The target was a bacterial 3-hydroxyacyl-CoA dehydrogenase.

Target sequence: MSMNNHATAVVSPIESWQPSPQPTRPRHLRLVCTEPDPPQPVDQRWIERLTQSVVEVLAGHRAATTLVGSVSPVVFQALRSPSPDSRLSGGKVLSVRAQPLGTDSIEVAAVVGCPQRTRAVALRLHRRHGRWRCVCVLVL

Starting minibinder: MSEFNRELESLARFFERVIELALGLDPDPDLSEKDKKKMRREVKEALEELRNATSPEEAQEAIQRLKRIISRYLKDGRVAILFFDFDEEQ

Co-folded model of the target and the binder:
Amino acid sequence: MSMNNHATAVVSPIESWQPSPQPTRPRHLRLVCTEPDPPQPVDQRWIERLTQSVVEVLAGHRAATTLVGSVSPVVFQALRSPSPDSRLSGGKVLSVRAQPLGTDSIEVAAVVGCPQRTRAVALRLHRRHGRWRCVCVLVL
Amino acid sequence: MSEFNRELESLARFFERVIELALGLDPDPDLSEKDKKKMRREVKEALEELRNATSPEEAQEAIQRLKRIISRYLKDGRVAILFFDFDEEQ
């Protein structure tokens, strides 16, 4: 008989959220010392939110029009299809891994928890005219 | 290496990574380890066809072969949305 009675009941302290004075940029900042910026990672939260939104559209729970600026015209037309996939309903992005390919492309691999099973979702993003857009979606 | 070939290599790596991720999530309890191994072999062959394609038509044929492999082995995951723009935006 195996017993697992190590339940850790931790009440996370609620952070005292107060605005705090943030250091202002001093006038002696190193404006003239311009090391090249490191390759800018695309905002991880934006990728997670985009992935979640795509899953919701495919499940029929979000209008495709909310993605107009975030997907290519080809992907947009596919997302407007009247075939919602109920197997994606309630899907939640659990993790994403974004891998840049040069300066203008990103591969996104996501794990999405759906009620019946966990699924792989992949996006391909291209930067065009200074904006990132999803140009490919794969759901397995 | 042409931009076309670079795009095909990029697509093949993309598909390979996503399919391996999907298989690691155990997508079908009835999919045996023998069938996973067989699926991996068929995927590798389709991706090699994709990498070696010399025209958009050949690339599309390789992608359709890949979609058939996915549909055959991942029955619960029949939603596969592959939308590619072969336009030269790069």
């Amino acid at each position: 008989m195996s017993m697992n009675n190590h339940a850790t009941a931790v009440v996370s302290p609620i952070e005292s959220w107060q605005p705090s004075p943030q250091p202002t940029r001093p006038r002696h900042l190193r404006l003239v010392c311009t090391e090249p910026d490191p390759p800018q990672p695309v905002d991880q939260r934006w990728i997670e939110r985009l992935t979640q939104s795509v899953v919701e559209v495919l499940a029929g729970h979000r209008a495709a029009t909310t993605l107009v600026g975030s997907v290519s015209p080809v992907v947009f037309q596919a997302l407007r299809s009247p075939s919602p996939d109920s197997r994606l309903s309630g899907g939640k992005v659990l993790s994403v891994r974004a891998q840049p390919l040069g300066t203008d492309s990103i591969e996104v691999a996501a794990v999405v928890g759906c009620p019946q099973r966990t699924r792989a979702v992949a996006l391909r993003l291209h930067r065009r005219h200074g904006r990132w857009r999803c140009v490919c979606v794969l759901v397995l | 290496m042409s931009e076309f070939n670079r795009e095909l290599e990029s697509l093949a790596r993309f598909f390979e990574r996503v399919i391996e991720l999907a298989l690691g999530l155990d997508p079908d309890p009835d999919l045996s380890e023998k069938d996973k191994k067989k699926m991996r072999r068929e995927v590798k062959e389709a991706l090699e066809e994709l990498r070696n394609a010399t025209s958009p038509e050949e690339a599309q044929e390789a992608i359709q072969r890949l979609k058939r492999i996915i549909s055959r082995y991942l029955k619960d995951g029949r939603v596969a949305i592959l939308f590619f723009d072969f336009d030269e935006e790069q």

All structures and binding outcomes described here were computed, and none was measured.

The first candidate carried Phe15Asn+Phe84Leu+Glu89Leu. Binder Phe15 had rested against target Leu138 and Phe84 against Cys136, while Glu89 grazed Arg128. What followed for binding was a predicted impairment. Asn15 only brushed Leu138, Leu84 found no steady partner, and Leu89 skimmed target His126. Losing two aromatic contacts probably cost more than new contacts elsewhere repaid.

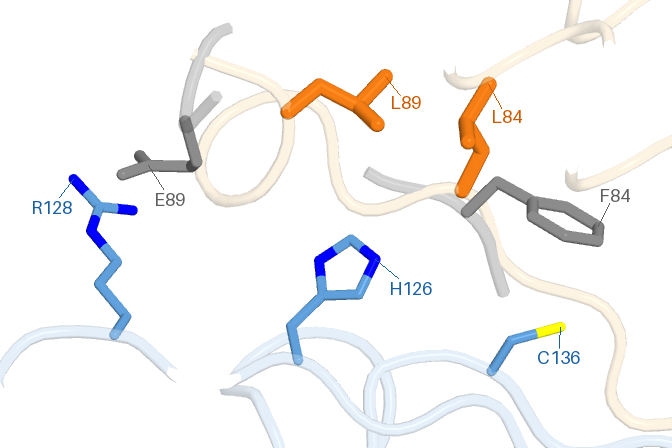
Glu89Leu and Phe84Leu are shown near target His126, Arg128 and Cys136, with old side chains gray, new ones orange and target residues blue. These views use one predicted model apiece and draw its polar contacts as dashes; a bond that most other predictions lack is treated as absent in the text.

Arg13Ser+Glu88Thr replaced two charged binder residues that had no steady hold on the target. Modelled affinity climbed, and this became the running best. Neither new residue made a lasting contact, although binder Phe84 now reached target His126. The contacts offered little explanation for the gain.

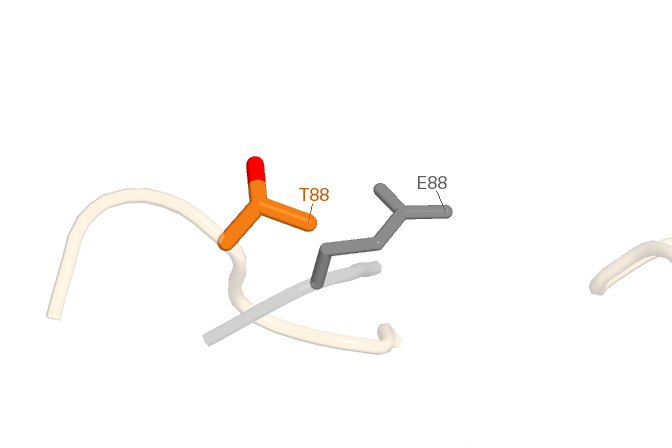
Glu88Thr is shown, with no target residue close enough to be drawn.

In Lys75Pro+Ala80Val, the old lysine had grazed target Arg87 and the alanine had no steady partner. The prediction was no change in affinity, and the running best stood. Pro75 remained at the fringe of Arg87 and Val80 engaged nothing, while binder Phe84 left target His126 and Val135 at no apparent cost.

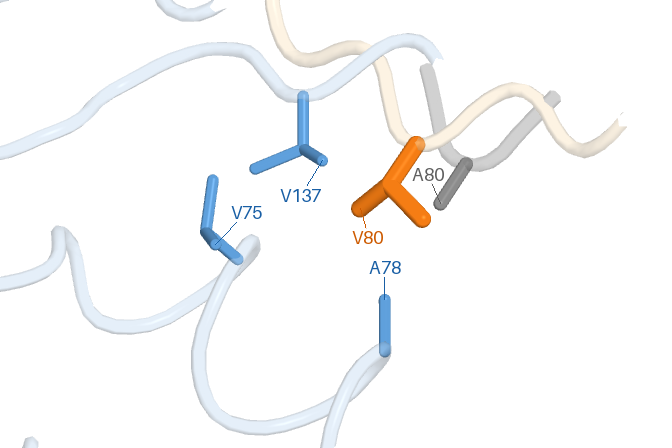
Ala80Val is shown beside target Val75, Ala78 and Val137.

Val79Leu+Asp87Ala altered a binder strand residue lying against target Leu138 and an aspartate that formed a salt bridge with target Arg128. Together, the mutations appeared in the model to disfavor binding. Leu79 brushed several target residues, including Leu88 and Val139, without settling against any, and Ala87 could not keep the salt bridge. Either loss might have been responsible.

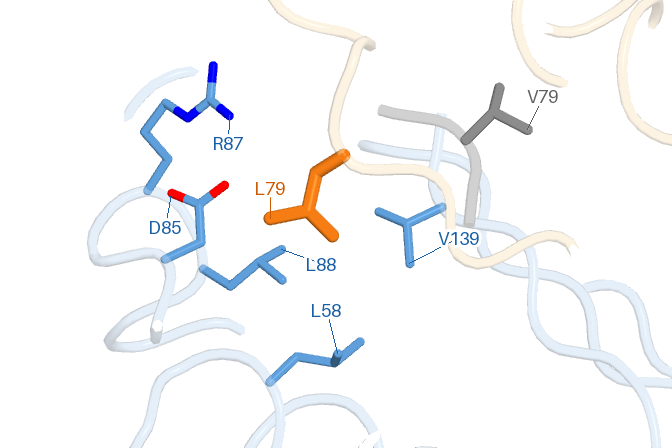
Val79Leu is shown near target Leu58, Arg87, Leu88 and Val139, with the old binder laid onto the new pose.

The next candidate was Phe14Leu+Phe15Leu+Leu82Phe. In the binder's first helix, Phe14 had covered target Glu107, Ala122 and Leu123, and Phe15 had covered Cys136 and Leu138; on its strand, Leu82 grazed Val137. Engagement with the target was predicted to be impaired. Leu14 lost Leu123, Leu15 lost Cys136, and Phe82 met Leu138. Shrinking two neighboring side chains at once may have left the helix face underfilled.

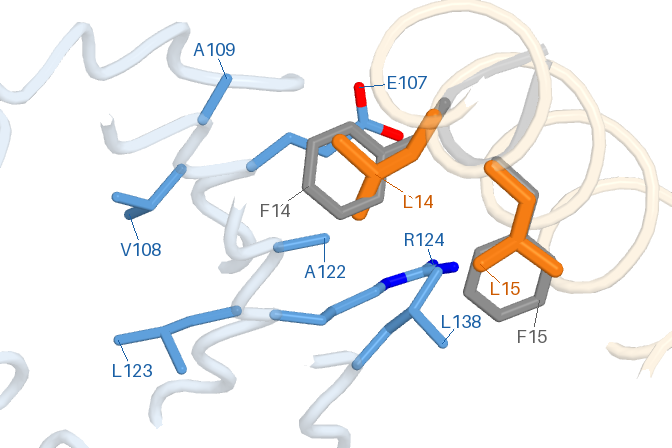
Phe14Leu and Phe15Leu are shown with target Glu107, Ala122, Leu123 and Leu138.

Leu74Asp+Phe84Ser changed two binder loop residues, the leucine having leaned on target Leu140 and the phenylalanine on His126 and Val135. The computed association was strongly disfavored relative to the running best. Asp74 made no steady contact, while Ser84 touched target Val75 and hydrogen-bonded to the backbone of Val135. A carboxylate is costly to bury beside a leucine, and one hydrogen bond was probably poor compensation for two lost hydrophobic side chains.

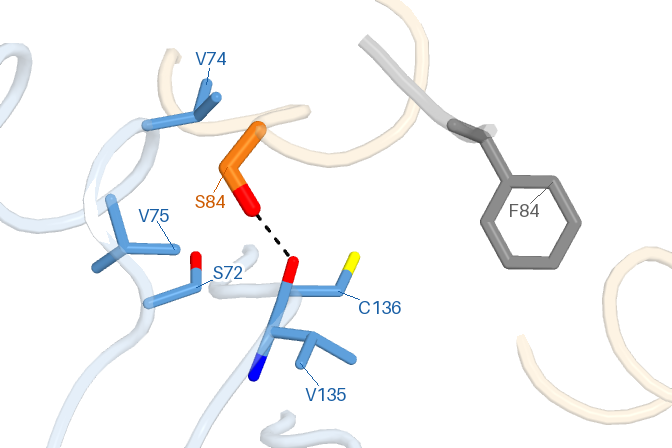
Phe84Ser is shown near target Val75, Val135 and Cys136, with the old binder laid onto the new pose.

The binder was next changed by Asp76Trp+Glu89Ser. Asp76 had formed salt bridges with target Arg117 and Arg119 and backbone hydrogen bonds with Arg87 and Arg119, whereas Glu89 only skimmed Arg128. The predicted result was weaker binding. Trp76 lay against Arg87 and Arg117, and Ser89 gained a backbone hydrogen bond to Arg128, but both salt bridges were gone. This arginine cluster seemed to prefer a negative charge to an aromatic ring.

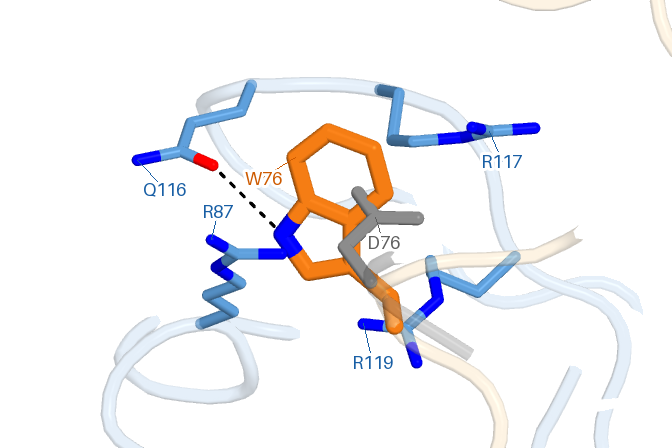
Asp76Trp is shown among target Arg87, Arg117 and Arg119.

Arg17Leu+Pro27Trp+Asp76Trp combined the same aspartate mutation with changes at binder Arg17, which was paired with target Glu107, and Pro27, whose backbone hydrogen-bonded to Arg117. Predicted affinity fell sharply. Trp27 spread over target residues 117 to 120 and Leu140, but Leu17 had no partner and Trp76 again made no salt bridge. The added surface apparently could not make up for charge pairs lost at two sites.

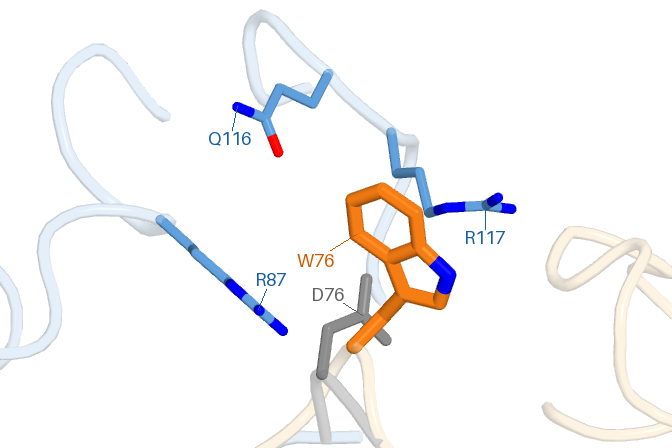
Asp76Trp is shown with target Arg87, Gln116 and Arg117, with the old binder laid onto the new pose.

Phe14Leu+Leu82Phe revisited the phenylalanine over target Glu107, Ala122 and Leu123 and the leucine at the edge of Val137. This candidate gave a computed gain in affinity and became the running best. The pose shifted, and Leu14 kept the old partners while adding Cys136 and Leu138. Phe82 nestled against target Val74, Val75, Ala78 and Val137, and binder Val18 reached Ala120, Val121 and Leu140. A smaller side chain on the helix and a larger one on the strand seemingly let both fit more closely. The earlier triple mutant differed only by Phe15Leu, which implicated that mutation in its loss.

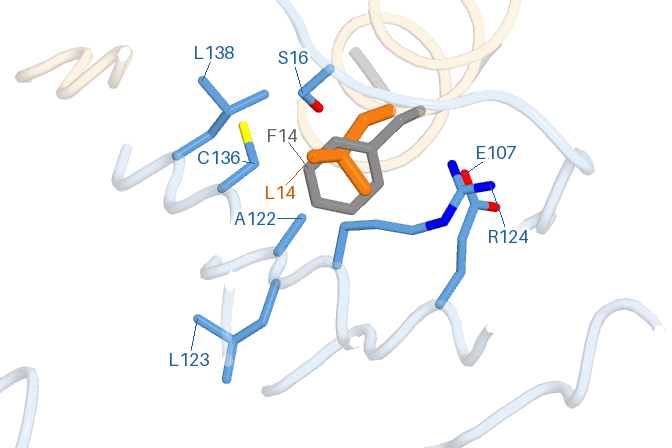
Phe14Leu is shown with target Glu107, Ala122, Leu123, Cys136 and Leu138, with the old binder laid onto the new pose.

In Leu8Ile+Ala80Glu, the leucine had no steady target contact and the alanine lightly touched target Val137, Leu138 and Val139. The pair was predicted to disfavor binding. Ile8 remained unengaged, Glu80 merely grazed Val139, and in the shifted pose binder Phe82 lost target Val75. A long, charged side chain probably suited this hydrophobic strand poorly.

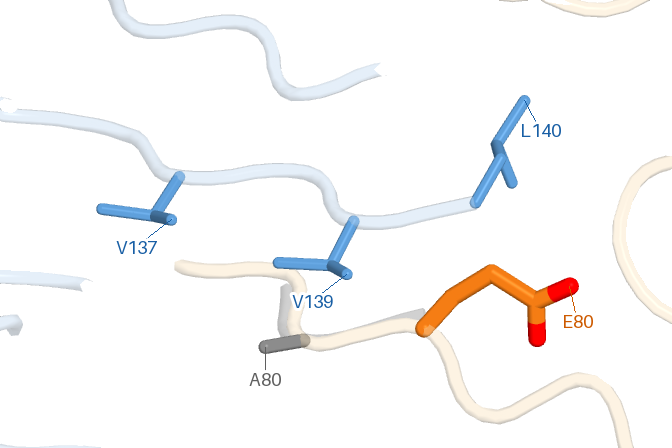
Ala80Glu is shown beside target Val137, Val139 and Leu140.

Glu7His+Glu9Gln+Phe83Pro replaced two binder glutamates without steady partners and a phenylalanine that skimmed target Val74 and Val135. Modelled engagement was preserved, and the running best was kept. His7 and Gln9 stayed free, and Pro83 still brushed Val74. The pose moved, with small gains and losses elsewhere that may have balanced.

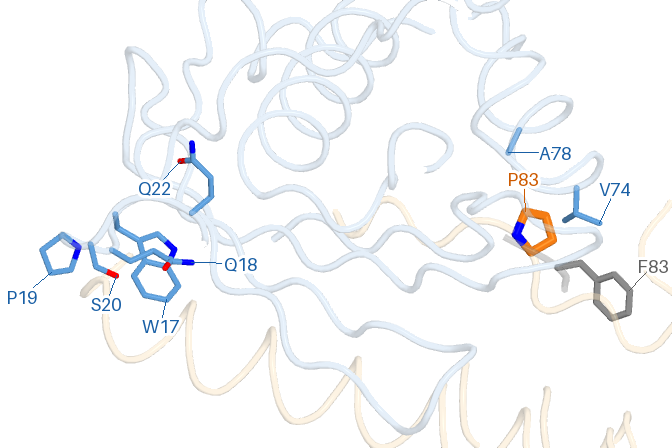
Phe83Pro is shown near target Val74 and Ala78.

Lys75Pro+Arg78Pro+Val79Leu changed the binder's loop and the start of its strand. Lys75 had no steady contact, Arg78 had a salt bridge to target Asp85 and a backbone hydrogen bond to Leu140, and Val79 was paired backbone to backbone with Val139. The predicted association was favored over the running best, and all three mutations were carried forward.

In a shifted pose, Pro75 met target Arg117, while Pro78 gave up both of the arginine's bonds. Leu79 kept the backbone pairing and settled among target Arg87, Leu88, Arg119 and Val139, and binder Ala80 gained its own backbone bond to Val139. The prolines may have stiffened the loop in a shape that seated the strand better. Lys75Pro and Val79Leu had each appeared earlier without benefit, so context seemed to matter, and no single mutation could be credited.

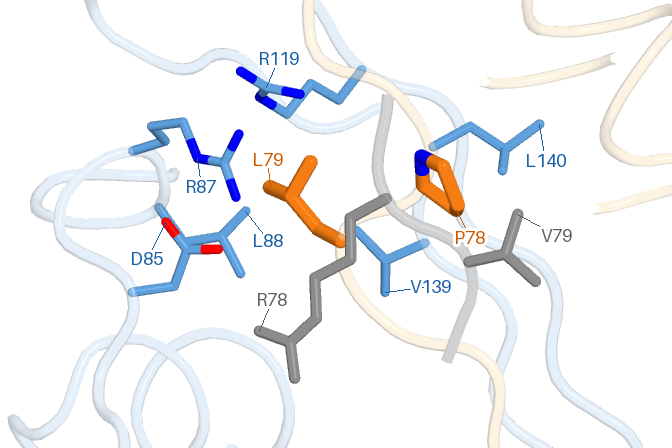
Val79Leu and Arg78Pro are shown with target Asp85, Arg87, Leu88, Arg119 and Val139, with the old binder laid onto the new pose.

Ser10Gly+Phe15Leu altered a serine that hydrogen-bonded to target Arg124 through both side chain and backbone, along with the phenylalanine on Leu138. What followed was a computed weakening of binding. Gly10 kept only the backbone bond, Leu15 scarcely reached Leu138, and binder Arg17 lost its packing against target Glu107 and Ala109. The smaller residue at position 15 was again a plausible cause.

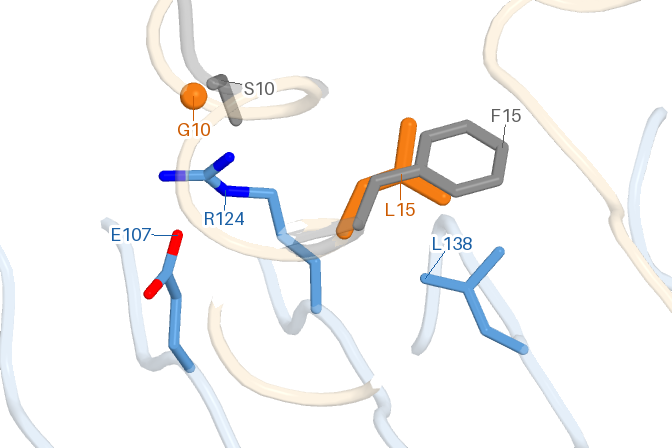
Ser10Gly and Phe15Leu are shown with target Glu107, Arg124 and Leu138.

Phe15Leu+Phe83Pro changed the same ring on target Leu138 and another that grazed Val74, Val135 and Cys136. Predicted affinity slipped. Both new residues kept the old contacts, but binder Leu14 lost target Leu123 and Leu21 lost Ala109. Since Phe83Pro had been tolerated in an earlier combination, the likelier explanation was that Phe15 helped seat the helix.

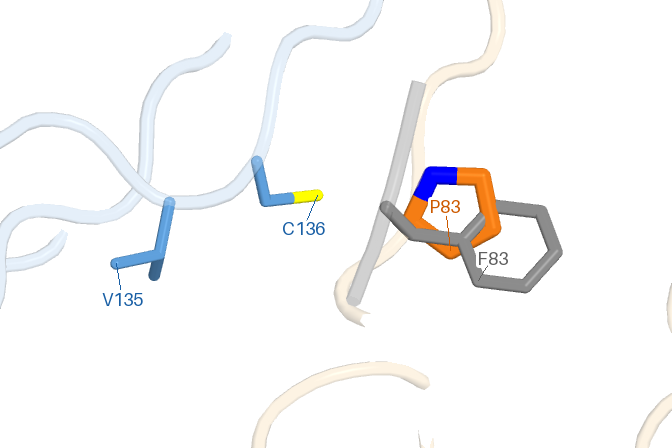
Phe83Pro is shown beside target Val135 and Cys136.

Ser10Gly+Glu16Arg changed the serine bonded to target Arg124 and a glutamate with no steady partner. The model gave no change in affinity, and the running best stood. Gly10 retained the backbone bond and Arg16 made no lasting contact. The serine hydroxyl therefore seemed dispensable, which further pointed to Phe15Leu as the liability in Ser10Gly+Phe15Leu.

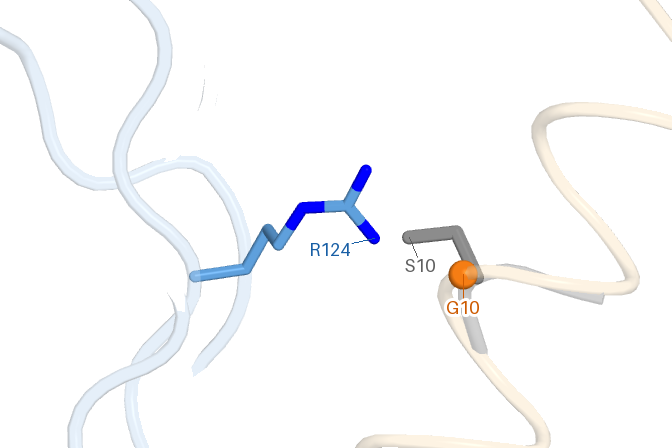
Ser10Gly is shown with target Arg124.

In Pro78Trp+Ile81Tyr, the proline had brushed target Val139 and Leu140, and the isoleucine had rested on Leu138. Taken together, these mutations appeared in the model to disfavor binding. Trp78 reached Leu138 and Leu140, but Tyr81 only skimmed Val137 and Leu138, and binder Pro75 left target Arg117. The bulky rings may have disturbed the fit of the loop and strand.

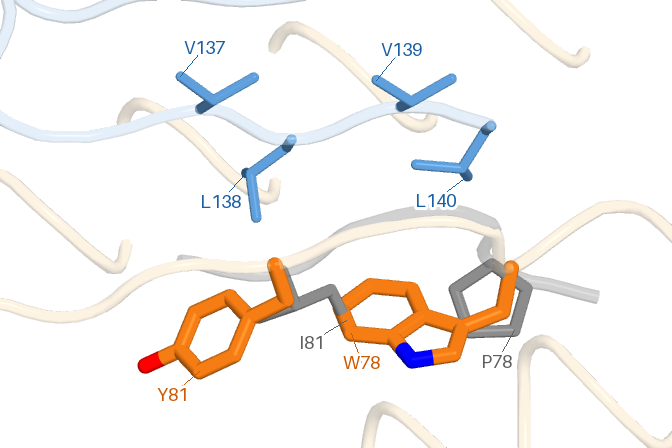
Ile81Tyr and Pro78Trp are shown along target Val137, Leu138, Val139 and Leu140.

The best design overall carried Arg13Ser+Phe14Leu+Lys75Pro+Arg78Pro+Val79Leu+Leu82Phe+Glu88Thr. It was predicted to bind far better than the starting design, and its interface was modelled with confidence.

Final sequence: MSEFNRELESLASLFERVIELALGLDPDPDLSEKDKKKMRREVKEALEELRNATSPEEAQEAIQRLKRIISRYLPDGPLAIFFFDFDTEQ

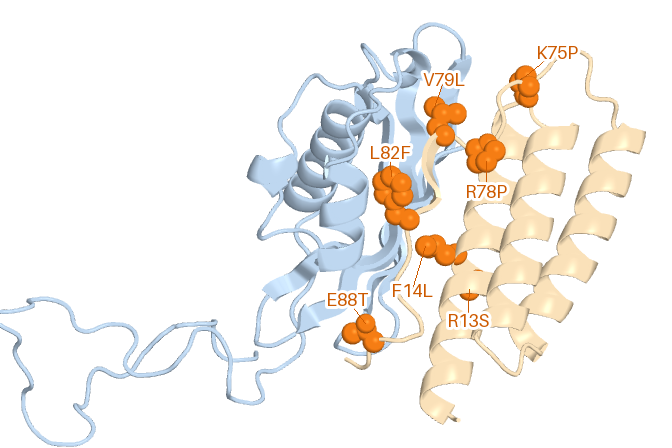
The whole final complex is shown with the target pale blue, the binder pale orange and the side chains that differ from the start as orange spheres.

For this target, the predictions favored a hydrophobic helix face laid across the target's strands. Binder Leu14, Val18, Leu21 and Leu25 covered the surface around target Ala120 and Ala122, Phe15 and Ile81 met Leu138, and Ala22, Ile70 and Leu74 gathered around Leu140. Alongside, a binder strand paired with the backbone of target Val137 and Val139. It did best with leucine at 79, a small alanine at 80, and phenylalanine at 82 reaching target Val75 and Ala78, with prolines at 75 and 78 in the preceding loop. Complementary charges bordered this core, with binder Asp76 against target Arg117 and Arg119, and binder Arg17 against target Glu107.

The predictions argued most consistently against replacing binder Phe15, since every candidate that did so fared worse. On the evidence of combined mutations, they also discouraged acidic residues at 74 or 80, smaller side chains at 84, bulky rings at 78 and 81, and trading the bordering salt bridges for hydrophobic contact.